The target is a BRO family protein from Eubacteriales, possibly a single domain of it.

Target sequence: MSNIEQYNSDIFGKIKNINEYGQEFWYARELAKILEYTKWGNFKKVIDKAKEASNNSDIDVLDHYADVSKMVQLGSGSERKIEDIMLSRYACYIIVQNADSRKKVVALGRGSCFIFNY

Starting nanobody, numbered sequentially along the chain: QVQLVESGGGLVQAGGSLRLSCAASRRTPLIQYMAWFRQAPGKEREFVAKILLGDGSTTYGDSVKGRFTISRDKGKNTVYLQMDSLKPEDTAVYYCAAGADIYWTGGTPKNAYWGQGTQVTVSS

Co-folded model of the target and the binder:
């Protein structure tokens, strides 16, 4: 594993969330930032492709991709609901495989198993 | 696939109590709430109670507030509905649901796992 791939693995670990039972998950909006997607709509298209690939592999999509609402604080201090998606580790891997390969981080993520041990 | 199995339904006299259980077949990191709904014949499915698995906070439908209590077993993938002061109007099939989006309001949550239901019948 190169130093760049090691560094990218550390970044994915930093955006990892742990639920009350110790299980890991990720938010798609945070993954989008790491993969250098600036438009949420464009990243949602990548997720849709990943969901399609997961369905073709007889994978239960609801175990790996879950639409959620998320409360975020506005600059004024008030809160607003925005759309997000909870992702399993497997879903993150499939998303990287379906992301634009011309982005540096996506290309490095595809050449690394830092997200999954599959 | 996550499967939800309800149990504890039955026949009870008005004023009595029942405790329903809903066991999930496994944990998945994406489930953030569990909830109870009910459906009487010819009626729409009605929200009964919700518990957030993260902090344990609870929400109740107006018709059951103060009489029903939702709780969870942190060591098991199980939630309970303690139903006290039962009325004939509580007669319904009770369904367990689980999902990720905790901010749904009214109606049926989308993209939820559902159980097969357990019958509760409250006699006069």
């Amino acid at each position: 594993m190169s130093n760049i791939e090691q560094y990218n693995s550390d970044i994915f670990g930093k955006i990892k969330n742990i639920n009350e039972y110790g299980q890991e998950f990720w938010y798609a909006r945070e993954l989008a930032k790491i993969l250098e997607y600036t438009k949420w709509g464009n990243f949602k298209k990548v997720i849709d492709k990943a969901k399609e690939a997961s369905n073709n592999s007889d994978i239960d999509v609801l175990d790996h991709y879950a639409d959620v609402s998320k409360m975020v604080q506005l600059g004024s201090g008030s809160e607003r609901k925005i759309e997000d998606i909870m992702l399993s580790r497997y879903a993150c891997y499939i998303i990287v495989q379906n992301a634009d390969s011309r982005k540096k981080v996506v290309a490095l993520g595809r050449g690394s198993c830092f997200i999954f041990n599959y | 696939q996550v499967q939800l199995v309800e149990s504890g339904g039955g026949l009870v006299q008005a004023g009595g109590s029942l405790r329903l259980s809903c066991a999930a077949s496994r944990r998945t990191p994406l489930i953030q709430y569990m909830a109870w709904f009910r459906q009487a014949p010819g009626k729409e499915r009605e929200f009964v109670a919700k518990i957030l698995l993260g902090d344990g906070s609870t929400t109740y439908g107006d018709s059951v507030k103060g009489r029903f209590t939702i709780s969870r077993d942190k060591g098991k993938n199980t939630v309970y509905l303690q139903m006290d002061s039962l009325k004939p109007e509580d007669t319904a099939v009770y369904y367990c649901a689980a999902g990720a989006d905790i901010y749904w309001t009214g109606g049926t949550p989308k993209n939820a796992y559902w159980g097969q239901g357990t019958q509760v019948t409250v006699s006069s």

All structures and effects on binding here are computed, reflecting a model's judgment of the interface rather than any measurement.

Problem: If R27N + L30E were made in the starting nanobody, our first baseline, would you predict a stronger or weaker binder?

Solution: Much weaker, by prediction. In CDR1, Arg27 lies against target Tyr21, while Leu30 nestles among target Asp63, His64, Tyr65, Ala66 and Met86. The mutant cannot be placed reliably on the target. Glutamate probably suits this partly hydrophobic patch poorly, especially beside an aspartate, though shortening Arg27 may also matter.

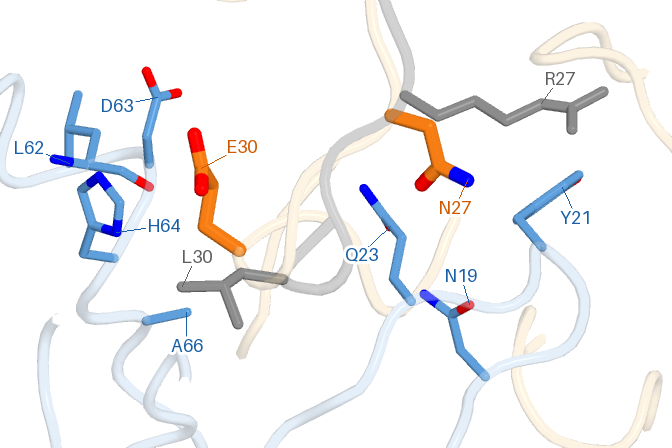
L30E and R27N near target Tyr21, Asp63, His64 and Ala66, with old side chains gray, new ones orange and target residues blue, as in all the close-ups. These views use one predicted model apiece and draw its polar contacts as dashes; the text goes by what most predictions agree on, which may be fewer bonds.

Problem: What is the expected binding outcome of L30P + Y103K?

Solution: Probably greatly diminished binding. Besides Leu30, this replaces CDR3's Tyr103, which rests on target Ser69 and Met71 and makes a backbone hydrogen bond to target Lys81. No dependable complex emerges. Proline has less reach than leucine, and lysine lacks tyrosine's flat ring, so either could loosen the fit.

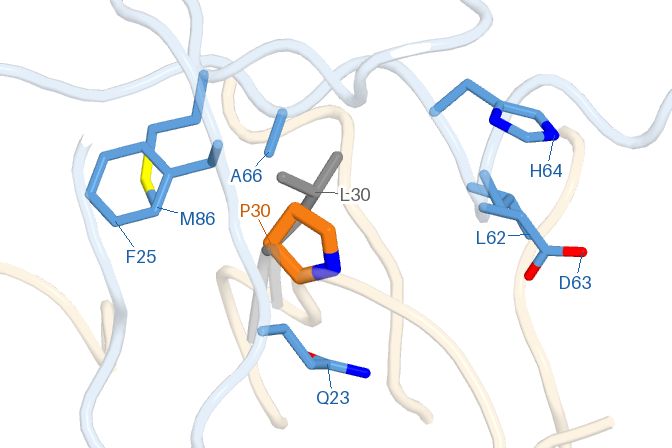
L30P beside target Asp63, His64, Ala66 and Met86.

Problem: Suppose someone swapped in A100G + Y113V. Would that be a predicted upgrade for binding?

Solution: No, a large predicted downgrade, with the binder's placement left uncertain. In CDR3, Ala100 only grazes target Ala66, Asp67, Val68 and Met86, whereas Tyr113 leans on target Leu62 and hydrogen-bonds to Asp63. Valine has neither the ring nor the hydroxyl for that job, and glycine may make the loop floppier.

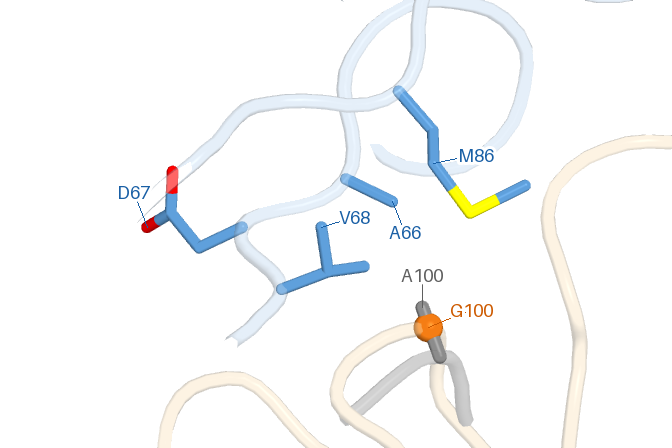
A100G near target Ala66, Asp67, Val68 and Met86.

Problem: Imagine a version that differs from the baseline only by D101Q + Y113I. How would its computed affinity compare?

Solution: Far lower computed affinity. CDR3's Asp101 sits against target Val68 and Ser69, hydrogen-bonding to both the backbone and side chain of that serine. The model finds no convincing arrangement for the mutant. Glutamine, longer and neutral, may miss those bonds, while isoleucine cannot reproduce Tyr113's side-chain hydrogen bonding.

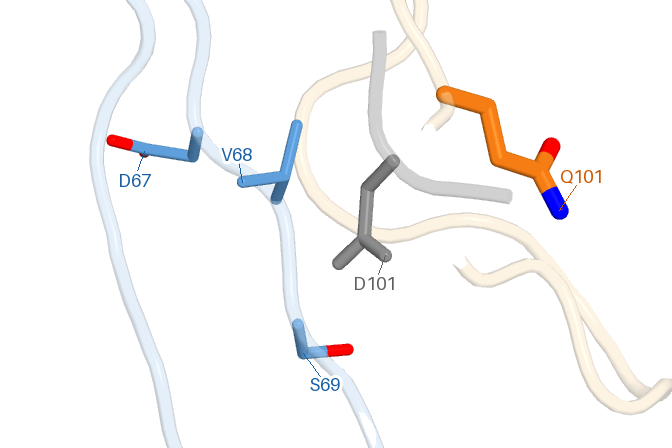
D101Q beside target Asp67, Val68 and Ser69.

Problem: In what direction, if any, would T108D + A112V move predicted binding?

Solution: Upward in the prediction, and this mutant becomes the baseline. Neither CDR3 position touches the target consistently, before or after, so contacts do not explain the gain. An effect on loop shape is possible, but neither mutation can be credited separately.

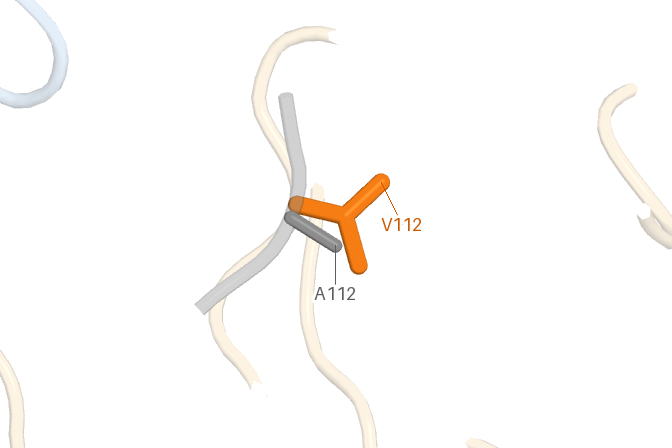
A112V, with no target residue close enough to be drawn.

Problem: If L30I + Y103F were made, would you predict a stronger or weaker binder?

Solution: A far weaker one is predicted. Both changes are conservative, yet the model can no longer settle on a binding position. Isoleucine branches closer to the backbone than Leu30 and may fit the patch around target Ala66 and Met86 less well. Phenylalanine keeps the ring that meets target Ser69 and Met71 but drops the hydroxyl.

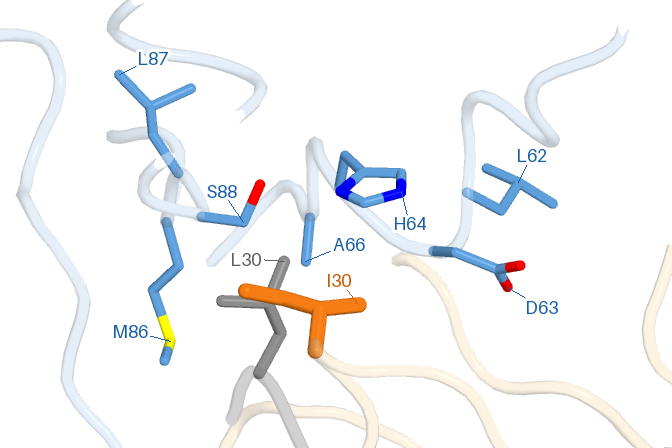
L30I near target Asp63, His64, Ala66 and Met86.

Problem: What is the expected binding outcome of P29Y + G54H?

Solution: Probably diminished binding. In CDR1, Tyr29 retains Pro29's backbone hydrogen bond to target Asn19 and its contact with Gln23, and also reaches Ser88. In CDR2, His54 merely brushes target Glu20, as glycine does. The contacts leave the decline unexplained, though proline's rigidity may help hold CDR1 in shape.

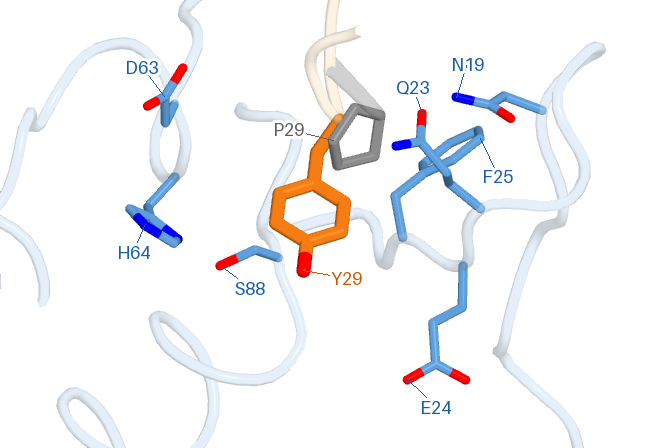
P29Y among target Asn19, Gln23 and Ser88.

Problem: Suppose someone swapped in R26Y + D101Q. Would that be a predicted upgrade for binding?

Solution: No, a steep predicted downgrade, with no trustworthy complex. CDR1's Arg26 forms a salt bridge with target Asp63, which neutral tyrosine cannot do, and Asp101's bonds to target Ser69 are again at risk. Both D101Q mutants fare badly, but each carries another plausible cause.

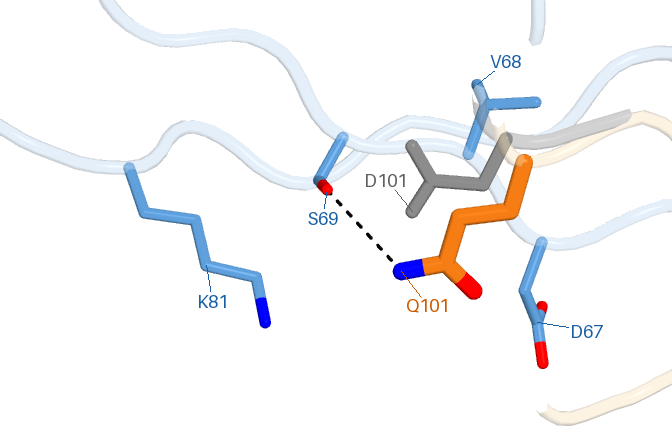
D101Q near target Val68, Ser69 and Lys81.

Problem: Imagine a version that differs from the baseline only by T28S + G54S. How would its computed affinity compare?

Solution: Higher computed affinity, making this the new baseline. Ser28 in CDR1 skims target Asn19, Gln23 and Asp63 just as threonine does, and position 54 still only brushes target Glu20. The additions lie elsewhere: Arg27 gains a backbone hydrogen bond to target Gln23, and Tyr113 bonds to the backbone of target Leu62. The serines may let neighboring loops settle more favorably.

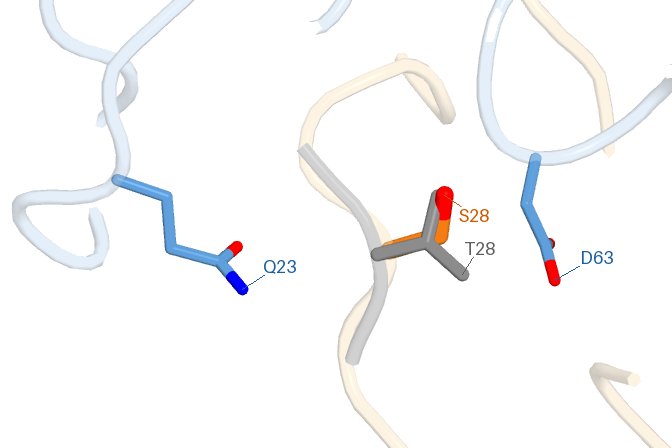
T28S beside target Gln23 and Asp63.

Problem: In what direction, if any, would P29S + Q32Y move predicted binding?

Solution: Sharply downward in the prediction. Pro29 lies against target Gln23, and Gln32, also in CDR1, against target Met86. The mutant has no well-defined position on the target. Serine may relax the loop too much, or the bulky tyrosine may crowd Met86.

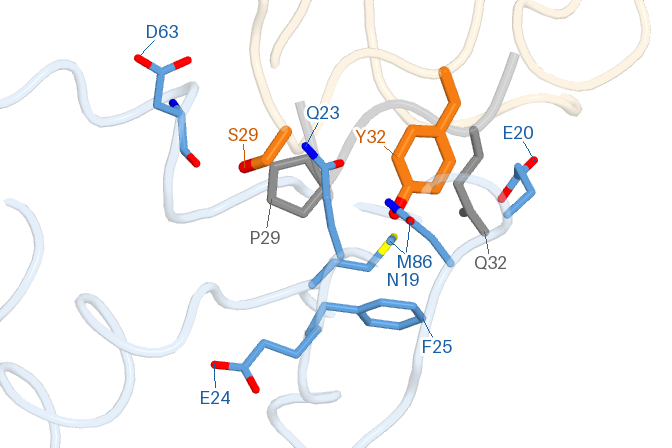
Q32Y and P29S near target Asn19, Gln23 and Met86.

Problem: If S28T + Y103I were made, would you predict a stronger or weaker binder?

Solution: Much weaker, by prediction, and without a credible binding arrangement. Ser28 touches the target only lightly here, and earlier baselines tolerate threonine. Suspicion therefore falls more on Y103I, which replaces a broad ring lying across target Ser69, Lys70 and Met71 with a shorter, branched side chain.

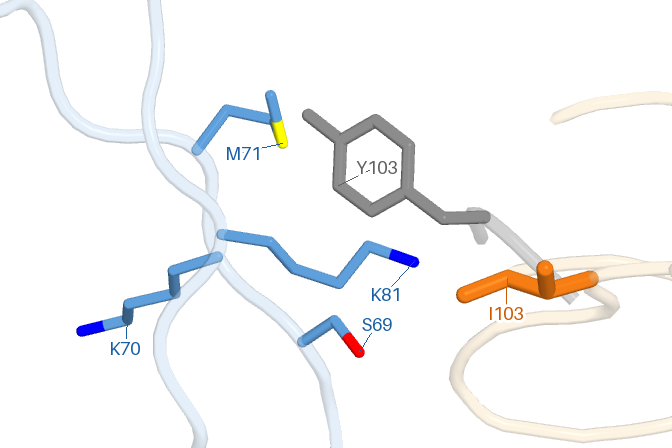
Y103I laid onto the earlier design's pose, near target Ser69, Lys70, Met71 and Lys81.

Problem: What is the expected binding outcome of Y33F + L53F?

Solution: Probably improved binding, and the mutant takes over as baseline. Position 33 in CDR1 has no persistent target contact with either ring. In CDR2, Phe53 presses against target Glu20, which leucine hardly reaches. Framework Arg72 gains a hydrogen bond to target Tyr21, and Tyr113 gives up its bond to the Leu62 backbone while touching and hydrogen-bonding to target Asp60. The larger Phe53 plausibly covers more of the glutamate's carbon chain, though Y33F could contribute indirectly.

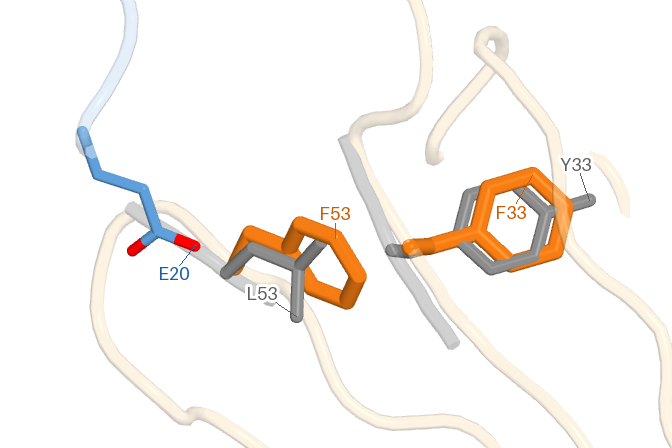
L53F and Y33F, shown with target Glu20.

Problem: Suppose someone swapped in S28A + P29L. Would that be a predicted upgrade for binding?

Solution: No, a major predicted downgrade. In this baseline Ser28 hydrogen-bonds to target Asp63, whereas alanine only grazes target Tyr21 and Gln23. Leu29 keeps proline's contacts and adds target Ser88, and binder Asn111 gains a hydrogen bond to target Asp67. However, Arg27 loses its backbone bond to Gln23, and framework Lys74 no longer rests on target Glu20 and Tyr21. Losing the hydroxyl and the proline may shift this whole edge of the interface.

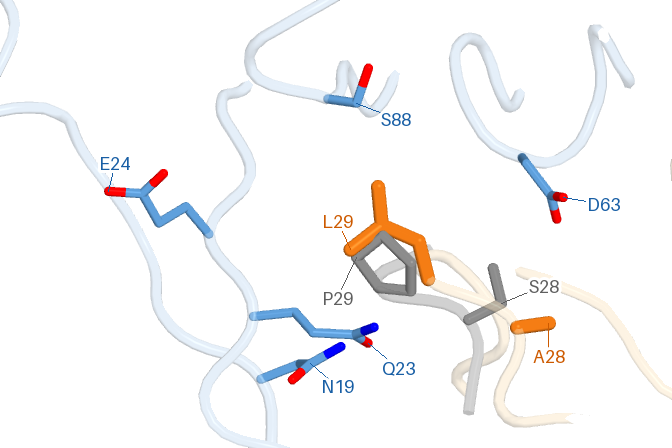
P29L and S28A near target Asn19, Gln23, Asp63 and Ser88.

Problem: Imagine a version that differs from the baseline only by L30I + Y103W. How would its computed affinity compare?

Solution: Far lower computed affinity. Ile30 still meets target Asp63, Ala66 and Met86 but loses leucine's contact with His64 and Tyr65. Trp103 keeps target Ser69 and Met71 and extends to Lys81. The poorer fit at position 30 is the visible loss, suggesting that shape matters as well as hydrophobicity, although tryptophan may also be at fault.

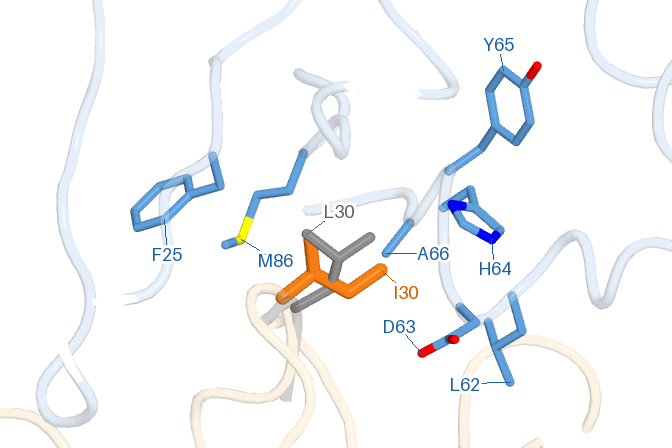
L30I among target Asp63, His64, Tyr65, Ala66 and Met86.

Problem: In what direction, if any, would Y103R + V112S move predicted binding?

Solution: Steeply downward in the prediction. Arg103 stays on target Ser69 but trades Met71 for Lys70, exchanging a favorable ring–methionine pairing for a neighbor of like charge. Ser112 loses valine's faint touch on target Leu62 and removes a residue from an earlier gain. Either change could contribute.

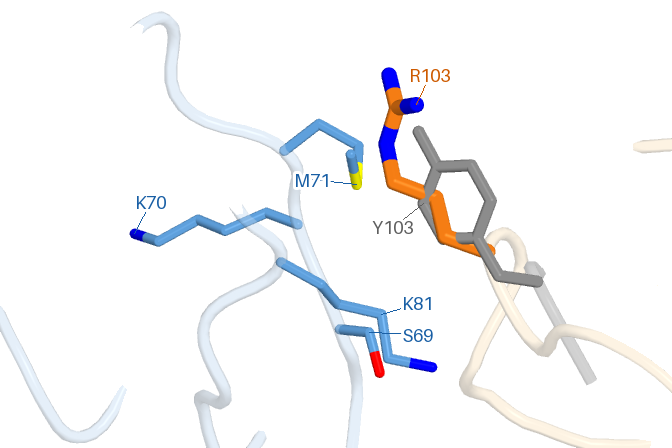
Y103R near target Ser69, Lys70, Met71 and Lys81.

Problem: If S28W + K110I were made, would you predict a stronger or weaker binder?

Solution: A much weaker one is predicted, with no reliable placement. Tryptophan removes the hydroxyl that bonds to target Asp63 and probably crowds the space there. CDR3's Lys110 has only glancing contact with target Leu62, so isoleucine's role is harder to judge.

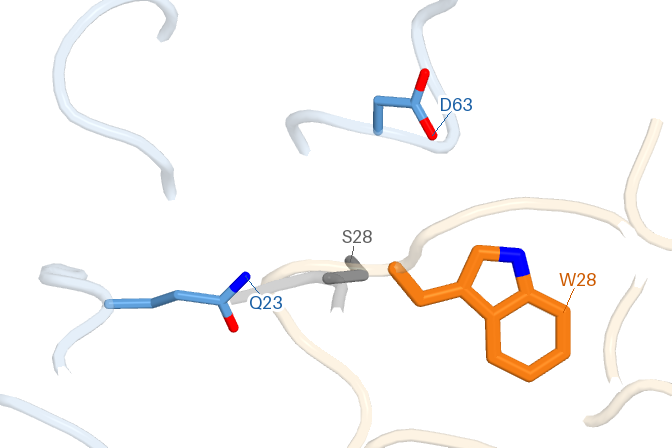
S28W beside target Gln23 and Asp63.

The best design is the remaining baseline, which carries T28S + Y33F + L53F + G54S + T108D + A112V. It is predicted to bind far better than the starting nanobody, with a confidently modelled interface.

Final sequence: QVQLVESGGGLVQAGGSLRLSCAASRRSPLIQFMAWFRQAPGKEREFVAKILFSDGSTTYGDSVKGRFTISRDKGKNTVYLQMDSLKPEDTAVYYCAAGADIYWTGGDPKNVYWGQGTQVTVSS

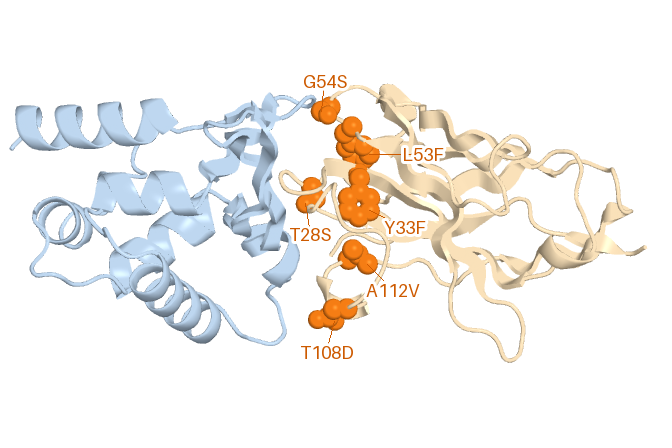
The whole final complex, with the target pale blue, the binder pale orange and side chains that differ from the start as orange spheres.

Because every mutation comes paired with another, preferences at individual positions are inferences. In CDR1, the predictions favor leucine at 30 for the patch formed by target Asp63 through Ala66 and Met86, with Gln32 beside Met86 and a rigid Pro29 against Gln23. The target's acidic Asp60 and Asp63 suit positive charge and hydrogen-bond donors, supplied by Arg26, a small Ser28 and CDR3's Tyr113. Elsewhere in CDR3, the predictions favor a short acidic Asp101 bonding to target Ser69, and tyrosine at 103 against Ser69 and Met71. Target Glu20 and Tyr21 are met by aromatic Phe53, Arg27 and the framework's Arg72, Lys74 and Asn77.

The predictions argue against replacing Leu30 or Tyr103, even with close relatives, and against removing Pro29, putting bulk at 28, or losing the polar groups that face target Asp63 and Ser69. They favor leaving those anchors intact and making modest changes around them, at positions that start with little or no target contact.